# Substitutions in a nanobody against the protease Prp

The target was the ribosomal processing cysteine protease Prp from Clostridia.

Target sequence: MITAKIFRNSRGAVSGFEISGHAGYAEHGGDIVCAAVSAIAYTAAGYFSEKKCGEKPFEYSEREGFMKLSAPQIGTEASEDRAAADAVLEAAVIGLKQIALSYGTEYIKVID

Starting nanobody, numbered sequentially rather than by an antibody scheme: QLQLVESGGGLVQAGGSMRLSCAASGTAPIARMGWHRQAPGKQRELVARIEYVLPVYDDSVKGRFTISRDNTKNTVYLQMNSLKVEDTAVYYCAATSDPSFASAERFDYWGQGTQVTVSS

Predicted complex (target, then binder):
């Protein structure tokens, strides 16, 4: 089972997520649930790697069966960078929830 | 199937730099590429891996080595700076078709290796 923990800031916007485990849907190389989750998570982390948003770098750590992403600290005022970061992270959360809805809690659970 | 061919190894003095290249050819999709190394009498160990733009490094090489990938040529590079005698090893290119984070350190395809020797 994959566990996806969603973190939110005081504004209610997604500030990051932690994803751990494996779905167990199929063997290595055939686990479409793991592949779908990986695509979503890597896309979100890749955005921050390419765009260099905020005053401080984003935090990203990864090991086998684990990944954690924390958005960079962006000032409290509204900005294009903050709006884009919030949208990217919310889209990732939507995707994770859709996978959880489709395959059920045997394979993935989203804790928001 | 995928074939991986390393190049760029050789002899270098401690403190020096070296760049390894690995060209991939074949029909299998490539989700992740990486570099491993094996010193005499030691187990093969992961040095660095890369999915698309997210490198992951072994702690022993962070800040000294940089992995990069040219997806248009199916080529991965390892830039090695501030080399130490302990970096002496055979360096293997590796690749996998599995994009899963659950198997992030598993690789299905391997090159023959290229020797890197760091002299004091």
């Amino acid at each position: 089972m994959i566990t996806a923990k969603i973190f939110r800031n005081s504004r209610g916007a997604v500030s990051g997520f932690e994803i751990s485990g494996h779905a167990g849907y199929a063997e290595h190389g055939g686990d479409i649930v793991c592949a779908a989750v990986s695509a979503i998570a890597y896309t979100a982390a890749g955005y921050f790697s390419e765009k260099k948003c905020g005053e401080k770098p984003f935090e990203y750590s990864e090991r086998e069966g684990f990944m954690k992403l924390s958005a960079p600290q962006i000032g409290t005022e509204a900005s294009e960078d903050r709006a884009a970061a919030d949208a990217v992270l919310e889209a990732a959360v939507i995707g994770l929830k859709q996978i959880a809805l489709s395959y059920g809690t045997e394979y993935i659970k989203v804790i928001d | 199937q995928l074939q991986l061919v390393e190049s760029g190894g050789g002899l270098v003095q401690a403190g020096g730099s070296m760049r390894l290249s690995c060209a991939a050819s074949g029909t299998a999709p490539i989700a992740r590429m990486g570099w491993h190394r094996q010193a005499p009498g030691k187990q093969r160990e992961l040095v660095a891996r890369i999915e698309y733009v997210l490198p992951v490094y072994d702690d022993s090489v962070k800040g000294r080595f940089t992995i990069s990938r040219d997806n248009t040529k199916n080529t991965v590079y390892l830039q090695m700076n501030s080399l130490k005698v302990e970096d002496t090893a055979v360096y293997y290119c590796a690749a996998t078709s599995d994009p899963s984070f659950a198997s992030a350190e598993r690789f299905d395809y391997w090159g023959q290796g290229t020797q890197v020797t760091v002299s004091s």

Every structure and effect on binding described here was predicted computationally, not measured.

## The CDR3 tip and CDR2

The F101R+S103A+R106S variant was predicted to reduce affinity sharply relative to the starting design. Binder F101 had nestled among target I2, I19, S20, S38, Y42, G65, F66 and M67, its backbone hydrogen-bonded to S38 and G65. Binder R106 had leaned on target H28, while S103 only grazed the surface. The variant had no reliable placement. Putting a charge among those largely nonpolar neighbours was a plausible cause, though it was not isolated.

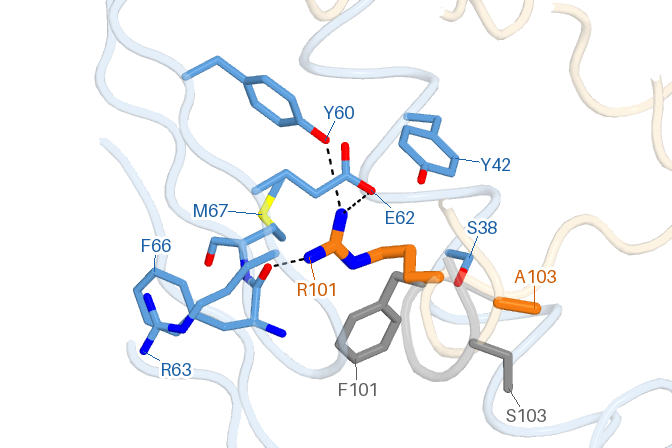
Binder F101R and S103A, with old side chains gray and new ones orange, near target S38, Y42, F66 and M67 in blue. These views use one predicted model apiece and draw its polar contacts as dashes; some don't hold up in repeat predictions, and the text doesn't count them.

With Y52F+L54F+F101A engineered in, the nanobody was modelled as a far looser partner. In CDR2, L54 had rested against target A45 and Y60, and Y52 had brushed target E50. No dependable complex emerged. Losing the F101 ring was the likeliest problem, but the other substitutions may have contributed.

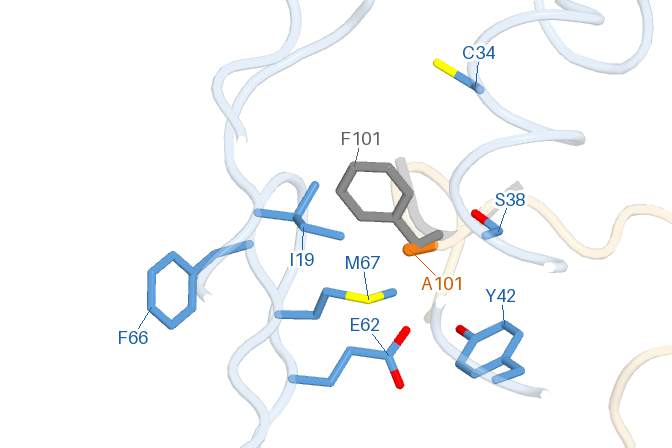
Binder F101A with target I19, S38, Y42, F66 and M67.

## Around target H28, E62 and E64

Predicted binding was diminished for V56S+D98G+A104S. Binder D98 had hydrogen-bonded to target H28 and the G29 backbone, V56 had lain against target E62, and A104 had made only marginal contact. The new arrangement was uncertain, but glycine could not have supplied those side-chain bonds and may have loosened CDR3.

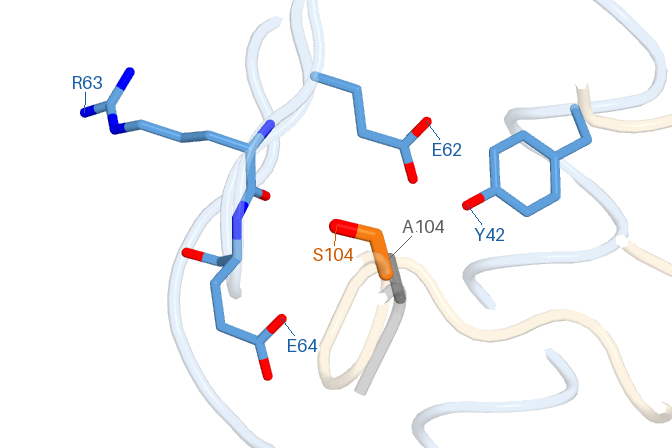
Binder A104S with target Y42, E62, R63 and E64.

With D98S alone, the nanobody was expected to bind less avidly, and it again lacked a trustworthy pose. Serine is shorter than aspartate and uncharged, so this suggested that the starting design relied on the carboxylate to hold the target's H28 and G29 loop.

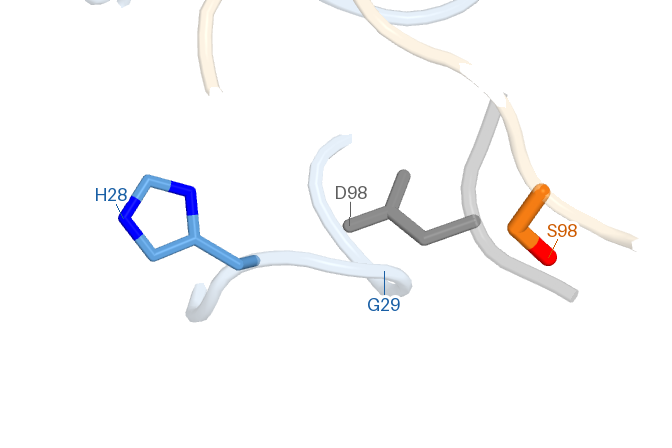
Binder D98S beside target H28 and G29.

The S103Y variant was computed to be about as good a binder as the current lead, still the starting design, and was not kept. Where serine had skimmed target H28 and E64, tyrosine packed against H22 and H28. Binder R32 and S100 also gained contacts, but V53 lost its hold on target S49 and E50, so gains and losses may have cancelled.

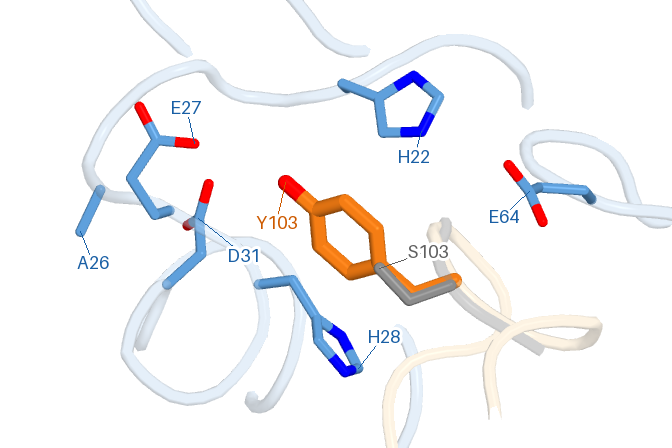
Binder S103Y with target H22, H28 and E64.

Modelled binding strength for E105R seemed level with the current lead, which stayed unchanged. Binder E105 had made a backbone hydrogen bond to target E64, leaving like charges close together. Arginine instead formed a salt bridge with target E62 and bonded to its backbone. Among other shifts, binder F101 lost its packing against target S38 and its bond to G65, perhaps offsetting the better charge match.

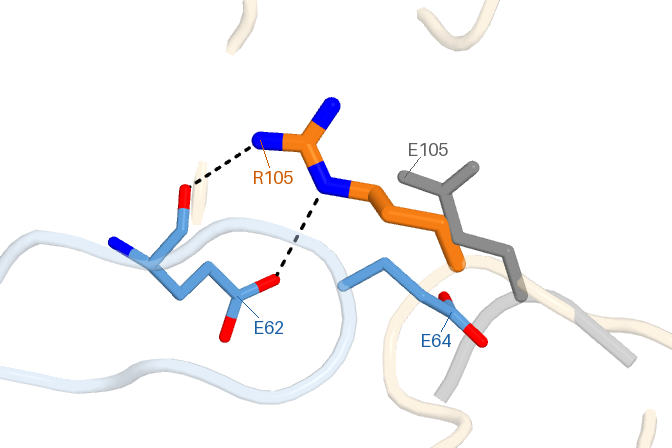
Binder E105R near target E62 and E64.

## CDR2 position 49 and CDR3 positions 98 to 103

R49D+D98H+S103K was a strongly affinity-reducing change in the predictions, with no convincing bound arrangement. It replaced the salt bridge from binder R49 to target E62 with a potential repulsion, removed the D98 carboxylate and added a positive charge at a peripheral position. Their separate costs could not be told apart.

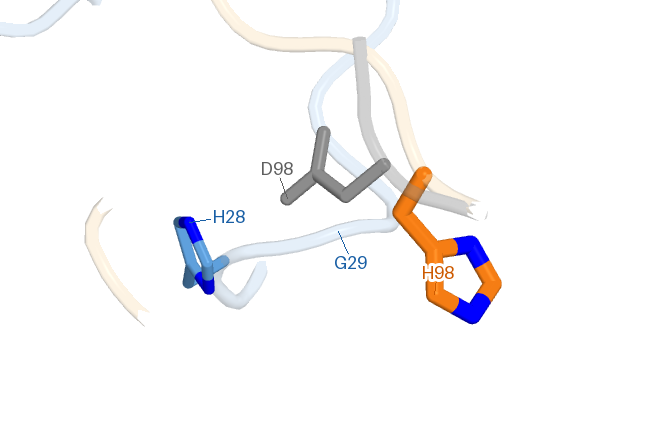
Binder D98H beside target H28 and G29.

Introducing R49E+S100W+F101Y gave Prp a much looser predicted partner, whose position remained unresolved. Again an acid replaced the arginine facing target E62. Tryptophan added bulk where binder S100 had lightly touched target C34 and S38, and tyrosine brought a hydroxyl to the snug F101 site. Any of these could have hurt.

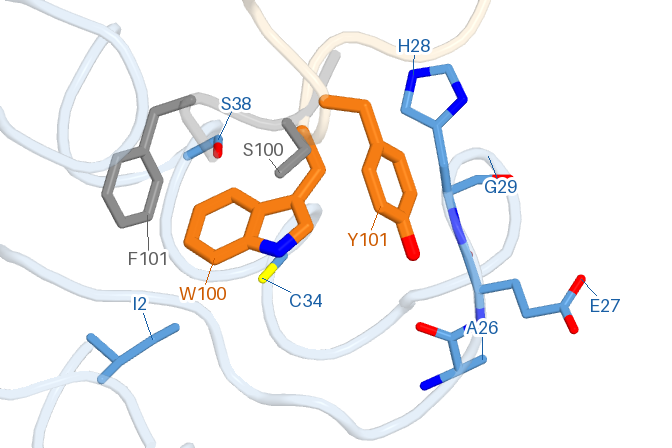
Binder F101Y and S100W, laid onto the earlier design's pose, with target I2, H28, C34 and S38.

For F101V, computed binding was greatly diminished, and no credible pose was found. This variant isolated position 101. Valine kept the hydrophobic character, so the pocket lined by target I19, Y42, F66 and M67 apparently needed the reach and shape of the phenyl ring too.

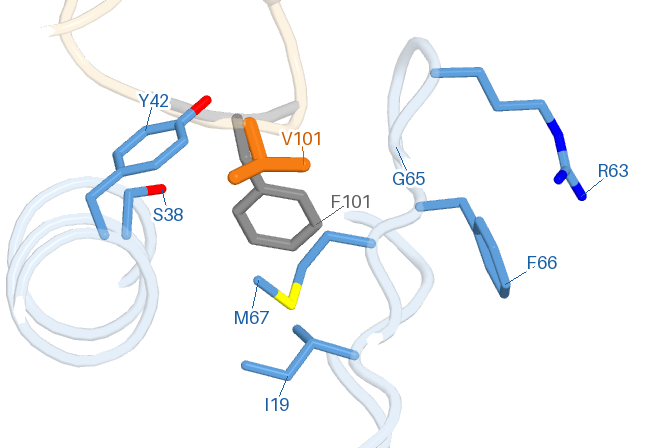
Binder F101V with target I19, Y42, F66 and M67.

With S100M, the nanobody was predicted to bind less avidly. Serine had scarcely engaged target C34 and S38, and methionine could not be placed with confidence, so the contacts did not explain the loss. A long nonpolar side chain may have been a poor match for the nearby target backbone.

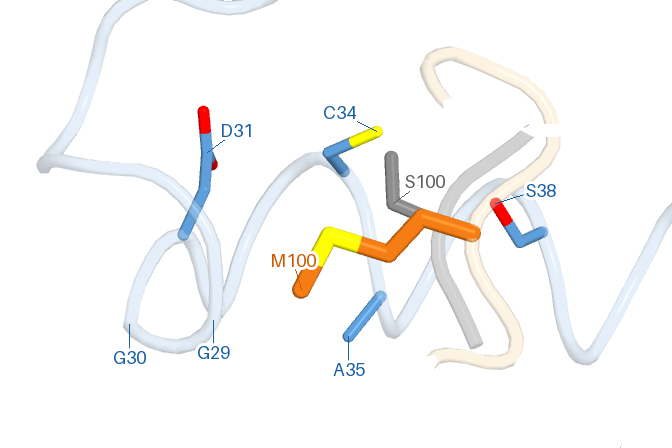
Binder S100M with target G29, G30, D31 and C34.

Predicted binding strength for D98F was lower than for the current lead, and the geometry was again unclear. Phenylalanine could not reproduce the aspartate's hydrogen bonds to target H28 and G29. As with D98S, the likely issue was giving up a polar grip on that loop with nothing to replace it.

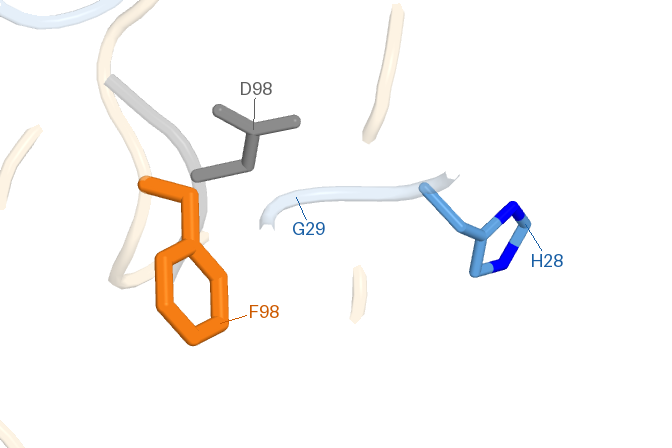
Binder D98F beside target H28 and G29.

## The target helix around Y42

The E51L variant was a better predicted binder than the starting design and became the current lead. Both side chains at this CDR2 position packed against target Y42, but leucine presumably suited the ring without the cost of partly burying a charge. Binder R32 gained a hydrogen bond to target Y42, and R49 gained one to the target's E62 backbone, although binder D98 let go of target H28.

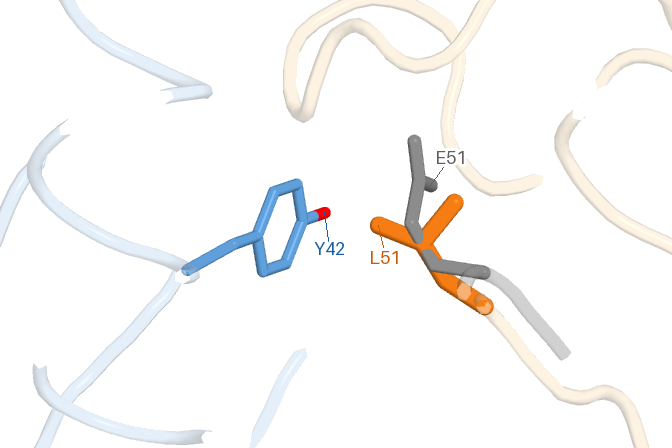
Binder E51L beside target Y42.

Added to E51L, P99F was modelled as an affinity-enhancing change and was also carried forward. In the current lead, this CDR3 proline had only grazed target S38 and Y42, whereas phenylalanine settled against S38, A39 and Y42. Covering more of the helix probably outweighed the lost contact between binder V56 and target E62.

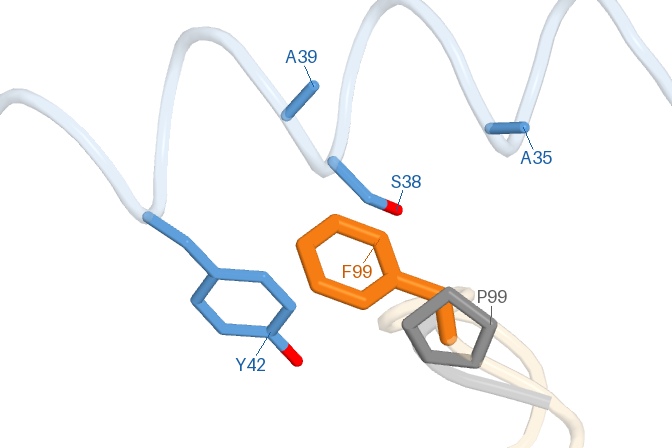
Binder P99F with target A35, S38, A39 and Y42.

Building in L54F made the nanobody a looser partner in the predictions, so leucine stayed. Leucine had contacted target Y42, A45, G46 and Y60. Phenylalanine traded Y42 for S49, and binder Y52 gained a hydrogen bond to target E50. The smaller, branched side chain may simply have fitted better beside Y42.

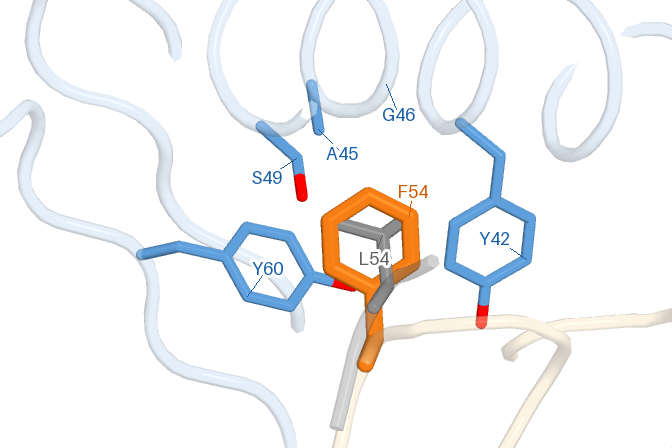
Binder L54F with target Y42, A45, S49 and Y60.

## The target loop from H28 to D31

Computed binding was enhanced for D98S+S100E+E105D, which became the current lead. Where binder S100 had made little contact, glutamate packed against target H28, G29, D31, C34 and A35 and hydrogen-bonded to the backbone of G29, G30 and D31. Backbone amides in a glycine-rich loop can cradle a carboxylate, an interaction unavailable to the methionine tried earlier.

Binder S98 lost the aspartate's bond to target G29, D105 kept the same contacts with target E64, and binder D108 gained a bond to target H28. D98S had been unfavourable in the starting design, so E100 plausibly took over its hold on the loop, although no variant tested S100E alone.

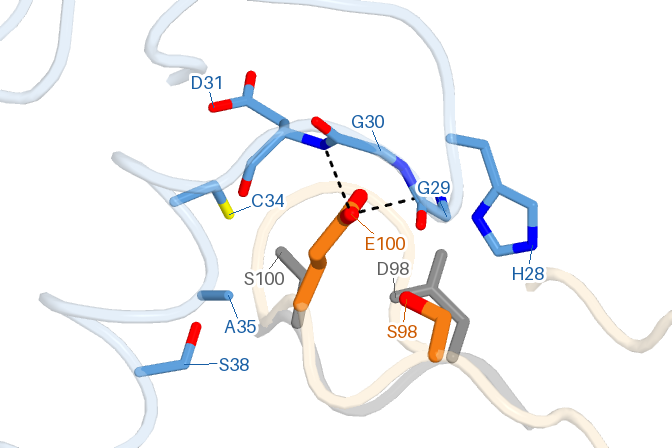
Binder S100E and D98S with target H28, G29, G30, D31 and C34.

With A28G+E100S+D105T, the nanobody was expected to bind far less avidly, and the variant was dropped. Binder position 28 in CDR1 had no steady target contact either way, and T105 still engaged target E64. Serine at 100 gave up the loop bonds, and binder F101 lost packing against target C34, S38 and Y42. With serine at both 98 and 100, CDR3 probably lacked an anchor on that loop, though the other substitutions could not be excluded.

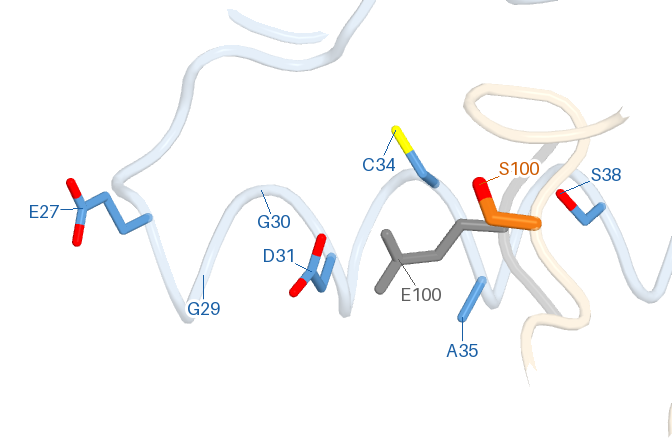
Binder E100S with target G29, G30, D31 and C34.

## The whole interface

The best design carried E51L+D98S+P99F+S100E+E105D. It was predicted to bind far better than the start, with a confidently modelled interface.

Final sequence: QLQLVESGGGLVQAGGSMRLSCAASGTAPIARMGWHRQAPGKQRELVARILYVLPVYDDSVKGRFTISRDNTKNTVYLQMNSLKVEDTAVYYCAATSSFEFASADRFDYWGQGTQVTVSS

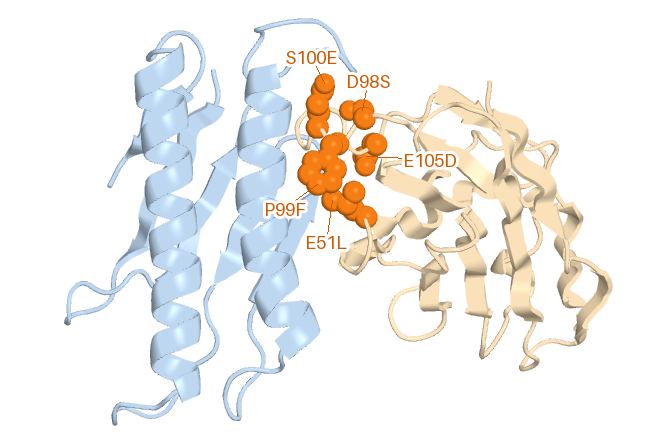
The final complex, with the target pale blue, the binder pale orange and side chains that differ from the start as orange spheres.

The predictions favoured a binder with phenylalanine at 101 to fill the largely hydrophobic pocket, and with L51, L54 and F99 as nonpolar cover around target Y42. They also favoured a carboxylate reaching the target loop around G29, supplied first by D98 and in the best design by E100. Binder R49 kept its salt bridge to target E62 and looked worth preserving, though it was never changed alone. Positions 103 and 105 seemed more forgiving.

The changes to avoid were shrinking F101, enlarging L54 to phenylalanine, putting methionine at 100, and leaving both 98 and 100 without an acidic side chain.